Nanobody mutations against a phosphopantetheine-binding protein

The starting design is a nanobody set against helices and an adjoining loop of a phosphopantetheine-binding protein from the Rhizobium/Agrobacterium group. Its structures and all outcomes here are computed, not measured, and real binding may differ.

Target: GYVAPEGAVEETLAAIWADLLRVERVGRHDNFFELGGHSLLAVRAVNRLASVFTIDVTLRSLFERPIMTDQAAYIEARLAISVAPSQGHREIEI

Starting nanobody: QVQLQESGGGLVQAGGSLRLSCAASGRVSGIAVIGWFRQAPGKEREFVATVLWATGRAVYADFVKGRFTLSRDNAKNMVYLQMNSLKPEDTAVYYCGARAIDIIGGEPRLVDYWGQGTQVTVSS

A model of the two together, with the target as the first chain:
């Protein structure tokens, strides 16, 4: 059954997916491709995620992590270590 | 918008302990990542420890693992850094920093927010 998104990243990701997939809501355990996603929508999704979160989000990441909470965890891990421009971290650019 | 306020800095002898606090206010529901950074004179700001707001999972810089512990109180929107076995090289201004989703021009965007900093001085 539906399990609501938890936290800012999941809530934002779920909203983006719902908009692109034209569904009423996206839960933590929903699969992007089972909700009607396909290659063109996946490209649009990763591009929008990269813009919103200011990180590189690959198409491969969505195919490997199609469950909403798994994709959110991928994004969260990238955010946790990329706050400052020094000490070998790559700056996030648009 | 998120506001961050640090406290708990001070002067301590080598080997001592301090506990830093960061109070988050404003649109705290938008916080994705929050934690501690430090800047010593003449050096760039560096990562110390961060926590994922939703899960409580923490990540530590290599130089502080084992000595510092990051914790979170969700009910009070507080993040703490317990610093033990302090060394003179830990002397720096410690900043609370957060990455939060904000609405800019009607669109979600990740924005960085910083506190004012709290001085930690470790004497030998």
């Amino acid at each position: 059954g539906y399990v609501a998104p938890e936290g800012a990243v999941e809530e934002t990701l779920a909203a983006i997916w719902a908009d692109l997939l034209r569904v009423e809501r996206v839960g933590r355990h929903d699969n992007f491709f089972e909700l009607g996603g396909h290659s063109l929508l996946a490209v649009r999704a990763v591009n929008r995620l990269a813009s919103v979160f200011t990180i590189d989000v690959t198409l491969r990441s969505l195919f490997e992590r199609p469950i909403m909470t798994d994709q959110a965890a991928y994004i969260e891990a990238r955010l946790a270590i990329s706050v400052a421009p020094s000490q070998g971290h790559r700056e996030i650019e648009i | 918008q998120v506001q961050l306020q640090e406290s708990g800095g001070g002067l301590v002898q080598a080997g001592g302990s301090l506990r830093l606090s960061c109070a988050a206010s404003g649109r705290v529901s938008g916080i994705a990542v929050i934690g501690w950074f430090r800047q010593a004179p003449g050096k760039e700001r560096e990562f110390v420890a961060t926590v994922l707001w939703a899960t409580g999972r923490a990540v530590y810089a290599d130089f502080v693992k084992g000595r510092f512990t990051l914790s979170r109180d969700n009910a009070k929107n507080m993040v703490y850094l317990q610093m033990n076995s302090l060394k003179p090289e830990d002397t720096a201004v410690y900043y609370c920093g957060a990455r939060a989703i904000d609405i800019i021009g009607g669109e979600p965007r990740l924005v960085d927010y910083w506190g004012q900093g709290t001085q930690v001085t470790v004497s030998s």

Numbering is sequential along each chain, not by an antibody scheme. The nanobody's CDR1 and CDR2 meet the target helix carrying Glu76, Leu79 and Ala80. CDR3 reaches target Thr12, Arg48, Val52, Phe53 and Ser82, while the framework touches target Val83. Each candidate is compared with the parent sequence, the best design so far.

True or false: Thr50Asn with Leu110Lys is predicted to impair recognition of the target.

Result: False; predicted recognition stays about steady, and the parent is kept. The pose shifts, but Asn50 in CDR2 still hydrogen-bonds to the backbone of target Ala80. Lys110 in CDR3 trades target Leu79 for Thr54, retaining its Phe53 contact and its backbone bond to Val52.

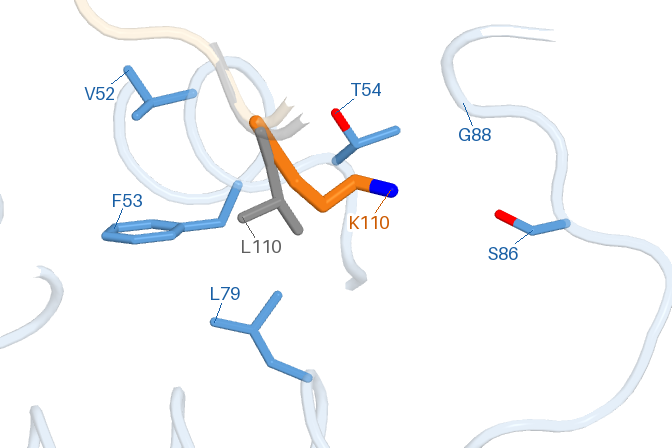
Leu110Lys near target Val52, Phe53, Thr54 and Leu79, with the old side chain gray, the new one orange and target residues blue. Each close-up shows one of several predicted models, with close polar atoms joined by dashes; the text goes by what most predictions agree on, which may be fewer bonds.

What do Arg99Lys and Asp112Gln do to the modelled interaction?

Result: They tighten it, and this candidate becomes the parent. In CDR3, Arg99 bonded to target Ser82 and touched Val83. In a shifted pose, Lys99 lies against target Leu79 and Ser82 and hydrogen-bonds to both backbones, plausibly because its amine suits exposed carbonyls. Position 112 only grazes the target, though neither mutation is tested alone.

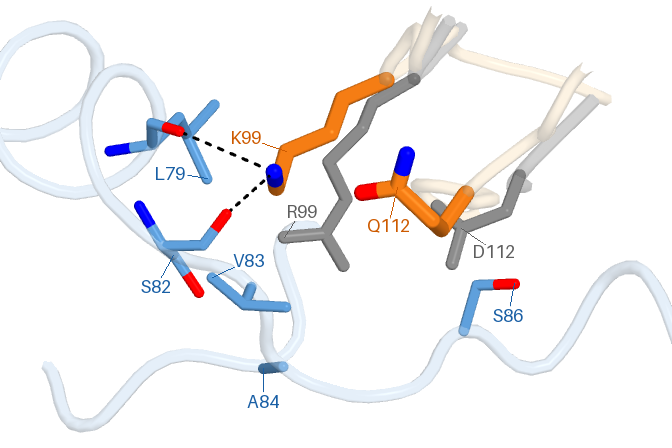
Arg99Lys and Asp112Gln near target Leu79, Ser82, Val83 and Ala84.

Where does the Leu110Phe, Val111Leu candidate land relative to the parent?

Result: About on par in the prediction, so the parent stays. Phe110 keeps the backbone bond to target Val52 and reaches Ala8, Val9 and Thr12, but leaves Leu79. Binder Ile101 loses target Phe53 and binder Pro108 loses target Thr12, perhaps offsetting the gains. Position 111 makes no lasting contact.

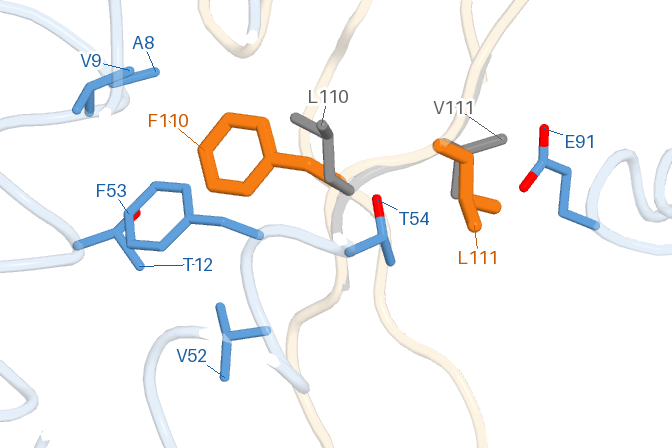
Leu110Phe and Val111Leu with target Ala8, Val9, Thr12, Val52 and Phe53.

What is the expected effect of Gly30Thr and Lys99Leu on binding?

Result: Binding is expected to diminish greatly, and both are dropped. Leucine has no side-chain donor to replace lysine's bonds to target Leu79 and Ser82, and it rests on Val83 as the pose shifts. That loss is the likelier cause, since position 30 in CDR1 only brushes target Ala8 either way.

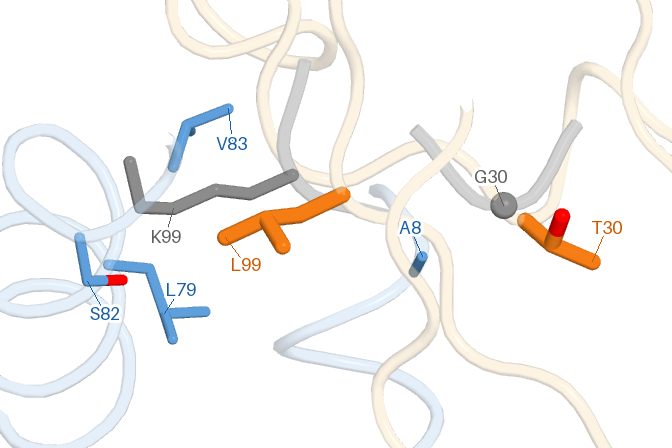
Lys99Leu and Gly30Thr with target Ala8, Leu79, Ser82 and Val83.

True or false: Ile104Tyr with Gln112Lys is predicted to impair recognition.

Result: True; predicted recognition suffers, and the parent stays. Position 104 in CDR3 remains without steady contact, and Lys112 skims target Ala84 as glutamine did. The harm may be indirect: the pose moves, binder Lys99 loses its bond to target Ser82, and framework Phe47 leaves target Ile81.

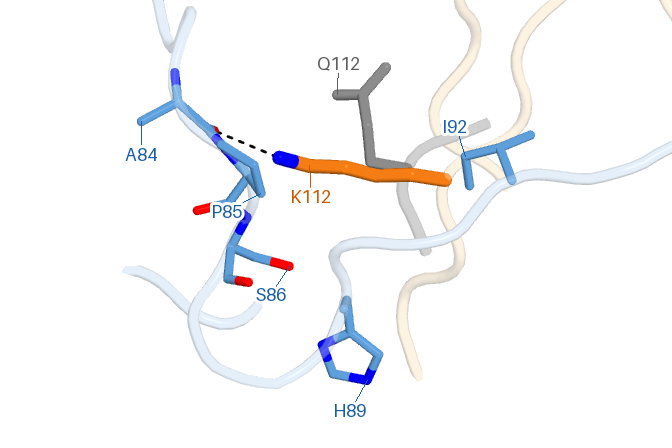
Gln112Lys near target Ala84, Pro85 and Ser86.

What do Ile31Leu and Ile34Met do to the modelled interaction?

Result: They tighten it, and both are carried forward. The contacts do not explain why. In CDR1, position 31 still only grazes target Ala8, and position 34 has no steady target contact.

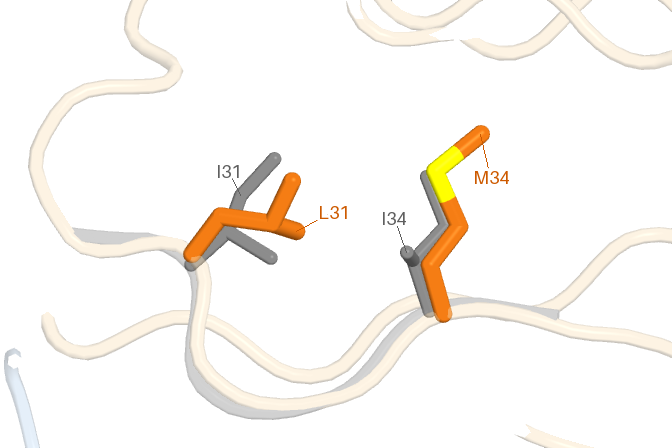
Ile31Leu and Ile34Met, with no target residue close enough to draw.

Where does the Val33Trp, Tyr113His candidate land relative to the parent?

Result: Far below it in the prediction, so it is set aside. Val33 in CDR1 sat against target Leu79 and Ala80, whereas Trp33 meets Val83 in a shifted pose, and binder Lys99 loses its bond to target Leu79. The large ring probably does not fit valine's place. Position 113 has no steady contact in either form.

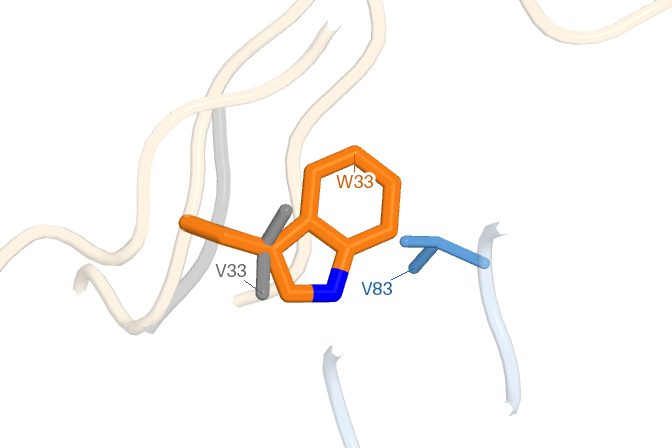
Val33Trp with target Val83, the old binder laid onto the new pose.

What is the expected effect of Leu31Gln and Pro108Ser on binding?

Result: A large drop is expected, and neither is kept. Pro108 in CDR3 rested on target Thr12 and Val52, while Ser108 hardly reaches Val52. The pose shifts, taking binder Val33 off target Leu79 and Ala80. Proline's nonpolar, rigid ring may be missed, although Gln31, still marginal at target Ala8, could contribute.

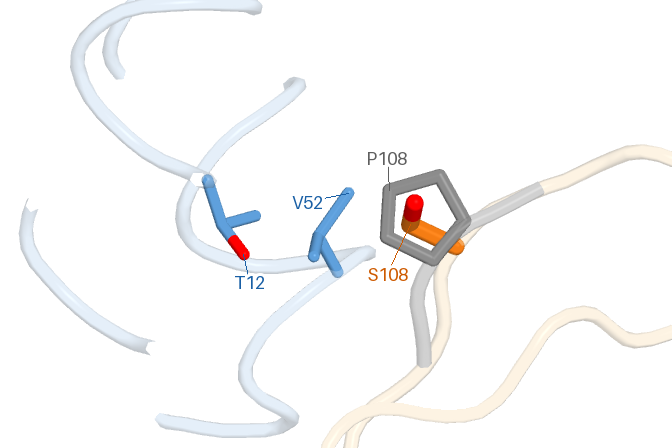
Pro108Ser with target Thr12 and Val52.

True or false: Val33Tyr with Ala54Arg is predicted to impair recognition.

Result: True; predicted recognition falls despite added contacts, and the parent stays. Tyr33 keeps target Leu79 and Ala80 and bonds to the Glu76 backbone. In CDR2, where alanine scarcely touched, Arg54 forms salt bridges with target Glu10 and Glu76 but also approaches target Arg28. That repulsion, bulk at 33, or framework Arg45 leaving target Val83 may outweigh the gains.

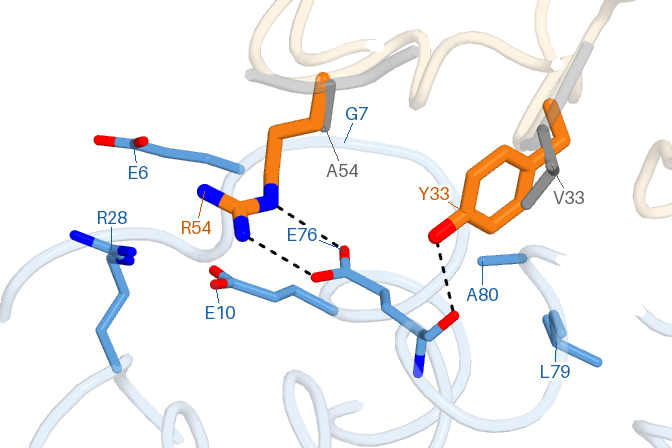
Ala54Arg and Val33Tyr with target Glu10, Arg28, Glu76, Leu79 and Ala80.

What do Val33Lys and Leu52Phe do to the modelled interaction?

Result: They loosen it severely, and both are dropped. No reliable pose emerges, so new contacts cannot be read. A charge where valine met nonpolar target Leu79 and Ala80, or a ring where leucine met target Glu76, could be responsible.

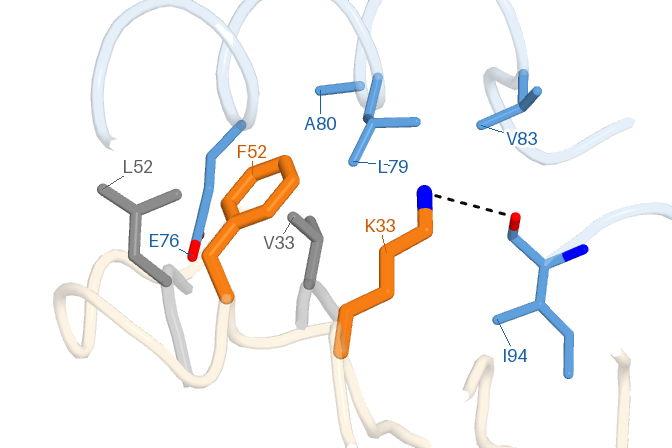
Val33Lys and Leu52Phe with target Glu76, Leu79 and Ala80.

Where does the Lys99Asp, Tyr113Asn candidate land relative to the parent?

Result: Far below it, with no trustworthy predicted placement, so the parent stays. Aspartate is short and negative, a poor substitute for lysine beside the backbone carbonyls of target Leu79 and Ser82. That is the likelier explanation, as Tyr113 had no steady target contact.

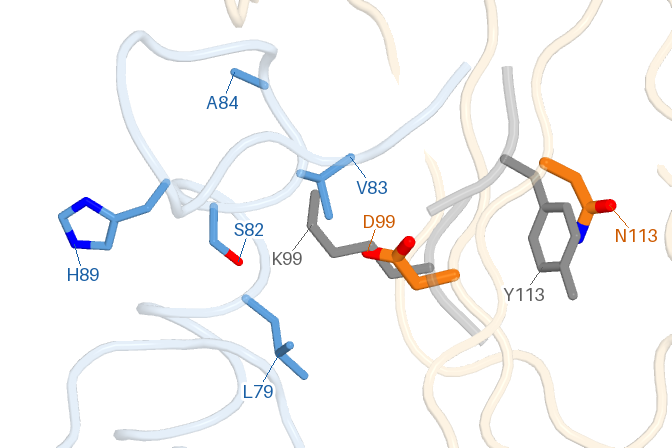
Lys99Asp and Tyr113Asn with target Leu79, Ser82, Val83 and Ala84.

What is the expected effect of Ile101Val and Gln112Thr on binding?

Result: Little effect is expected, and the parent is retained. In CDR3, the shorter Val101 only skims target Phe53, which isoleucine pressed against. Thr112 makes firmer contact than glutamine did, at target Ala84. These changes may be minor or may cancel.

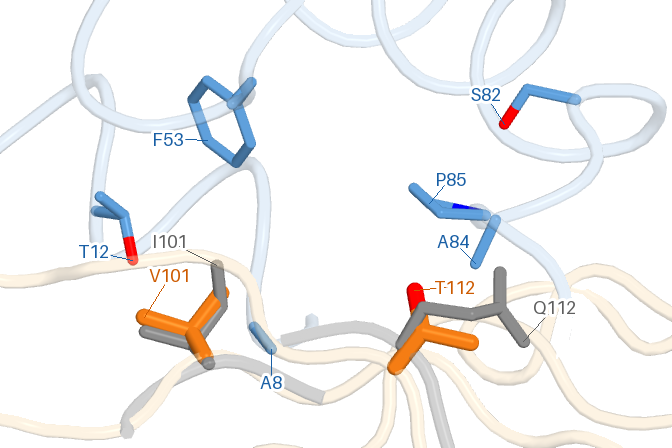
Ile101Val and Gln112Thr with target Phe53, Ser82 and Ala84.

True or false: Leu31Phe with Leu110Val is predicted to impair recognition.

Result: False; predicted recognition is roughly unchanged, and the parent stays. Val110 preserves leucine's contacts with target Phe53 and Leu79 and the backbone bond to Val52, which needs no particular side chain. Phe31 remains at the fringe by target Ala8.

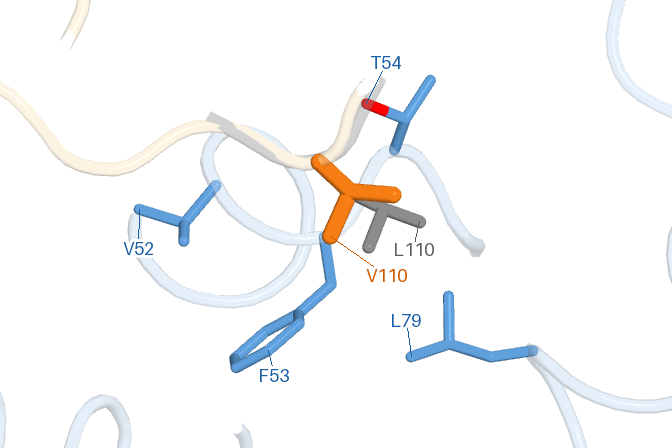
Leu110Val with target Val52, Phe53 and Leu79.

What do Leu52Ile and Gln112Met do to the modelled interaction?

Result: Nothing notable; it holds, and neither is adopted here. Ile52 in CDR2 lies against target Glu76 as leucine did, and binder Val59 gains target Ala80. Met112 gives up glutamine's faint touch on target Ser82.

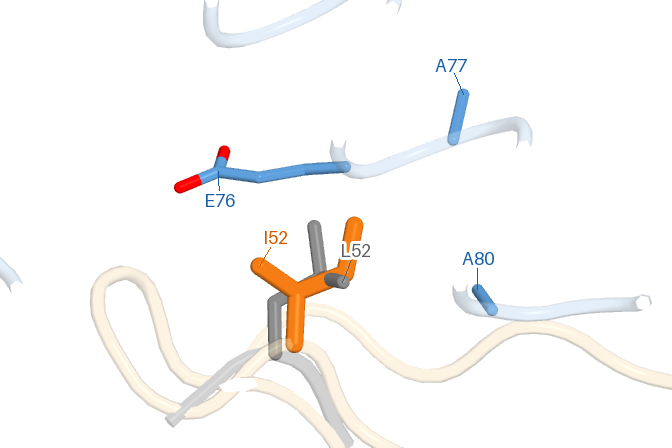
Leu52Ile with target Glu76, Ala77 and Ala80.

Where does the Leu52Ile, Ala100Val candidate land relative to the parent?

Result: Above it in the prediction, making it the new parent. Ile52 again meets target Glu76, binder Val59 gains target Ala80, and binder Ile101 adds target Ala8 and Val9. Like alanine, Val100 has no steady target contact, but it may help shape CDR3. The previous candidate hints that valine matters, without isolating it.

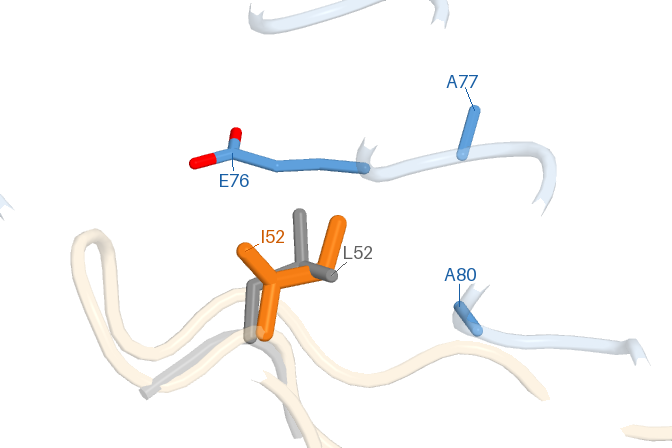
Leu52Ile beside target Glu76, Ala77 and Ala80.

What is the expected effect of Thr50Arg and Arg109Ile on binding?

Result: Binding is expected to fall sharply, and both are dropped. The model finds no dependable pose. Threonine, like asparagine earlier, bonded to the backbone of target Ala80, and arginine may be too long for that spot. Arg109 in CDR3 only brushed target Val52, but its loss could also matter.

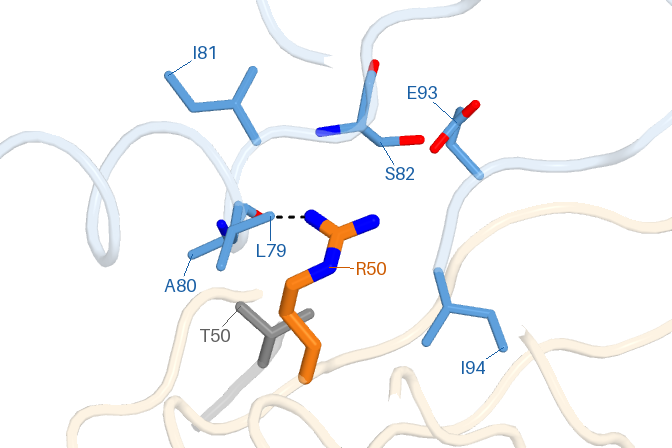
Thr50Arg with target Leu79, Ala80, Ile81 and Ser82.

True or false: Glu107Arg with Leu110Ile is predicted to impair recognition.

Result: False; predicted recognition stays about level, and the parent is kept. Arg107 in CDR3 loses glutamate's salt bridge with target Arg48, suggesting that the bridge is dispensable. Ile110 maintains leucine's contacts with target Val52, Phe53 and Leu79.

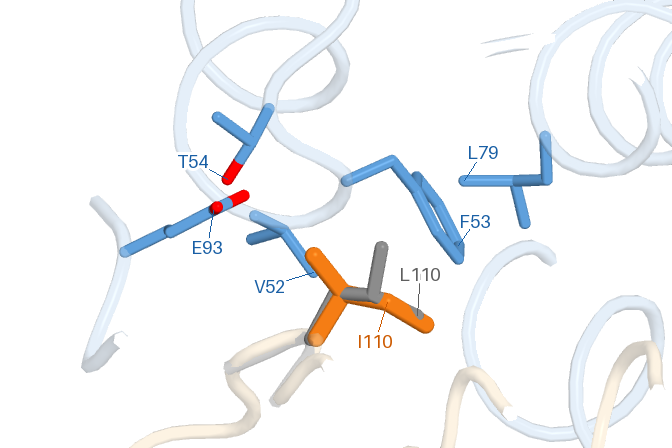
Leu110Ile with target Val52, Phe53 and Leu79.

The best design overall carries Ile31Leu, Ile34Met, Leu52Ile, Arg99Lys, Ala100Val and Asp112Gln. It is predicted to be far better than the start, with a confidently modelled interface.

Final nanobody: QVQLQESGGGLVQAGGSLRLSCAASGRVSGLAVMGWFRQAPGKEREFVATVIWATGRAVYADFVKGRFTLSRDNAKNMVYLQMNSLKPEDTAVYYCGAKVIDIIGGEPRLVQYWGQGTQVTVSS

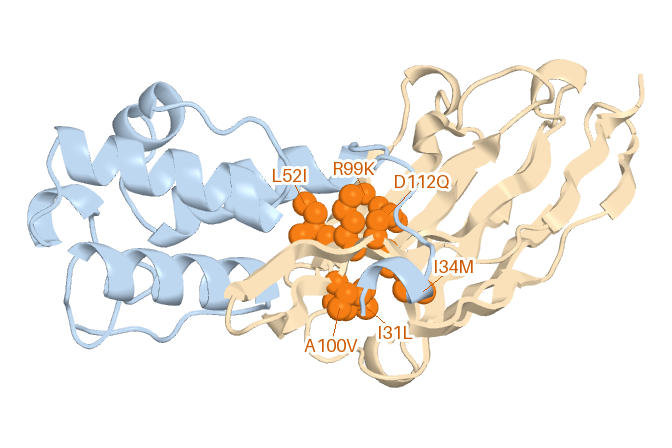
The final complex, with the target pale blue, the binder pale orange and side chains that differ from the start as orange spheres.

Although all mutations came in pairs, the predictions favor a consistent pattern. Around target Glu76 to Ser82, they favor binder Lys99 bonding to the backbone, compact nonpolar Val33, a small polar residue at 50, and isoleucine or leucine at 52. Framework Phe37, Arg45 and Phe47 cover target Ile81 and Val83.

On the target patch formed by Ala8, Val9, Thr12, Val52 and Phe53, they favor binder Pro108 and a branched nonpolar residue at 101. Position 110 accepts varied side chains while its backbone bond persists. Leu31, Met34 and Val100 accompany gains despite little or no contact.

The predictions disfavor candidates with bulk or charge at 33, leucine or aspartate at 99, arginine at 50, or serine at 108, and extra salt bridges are no guarantee of improvement.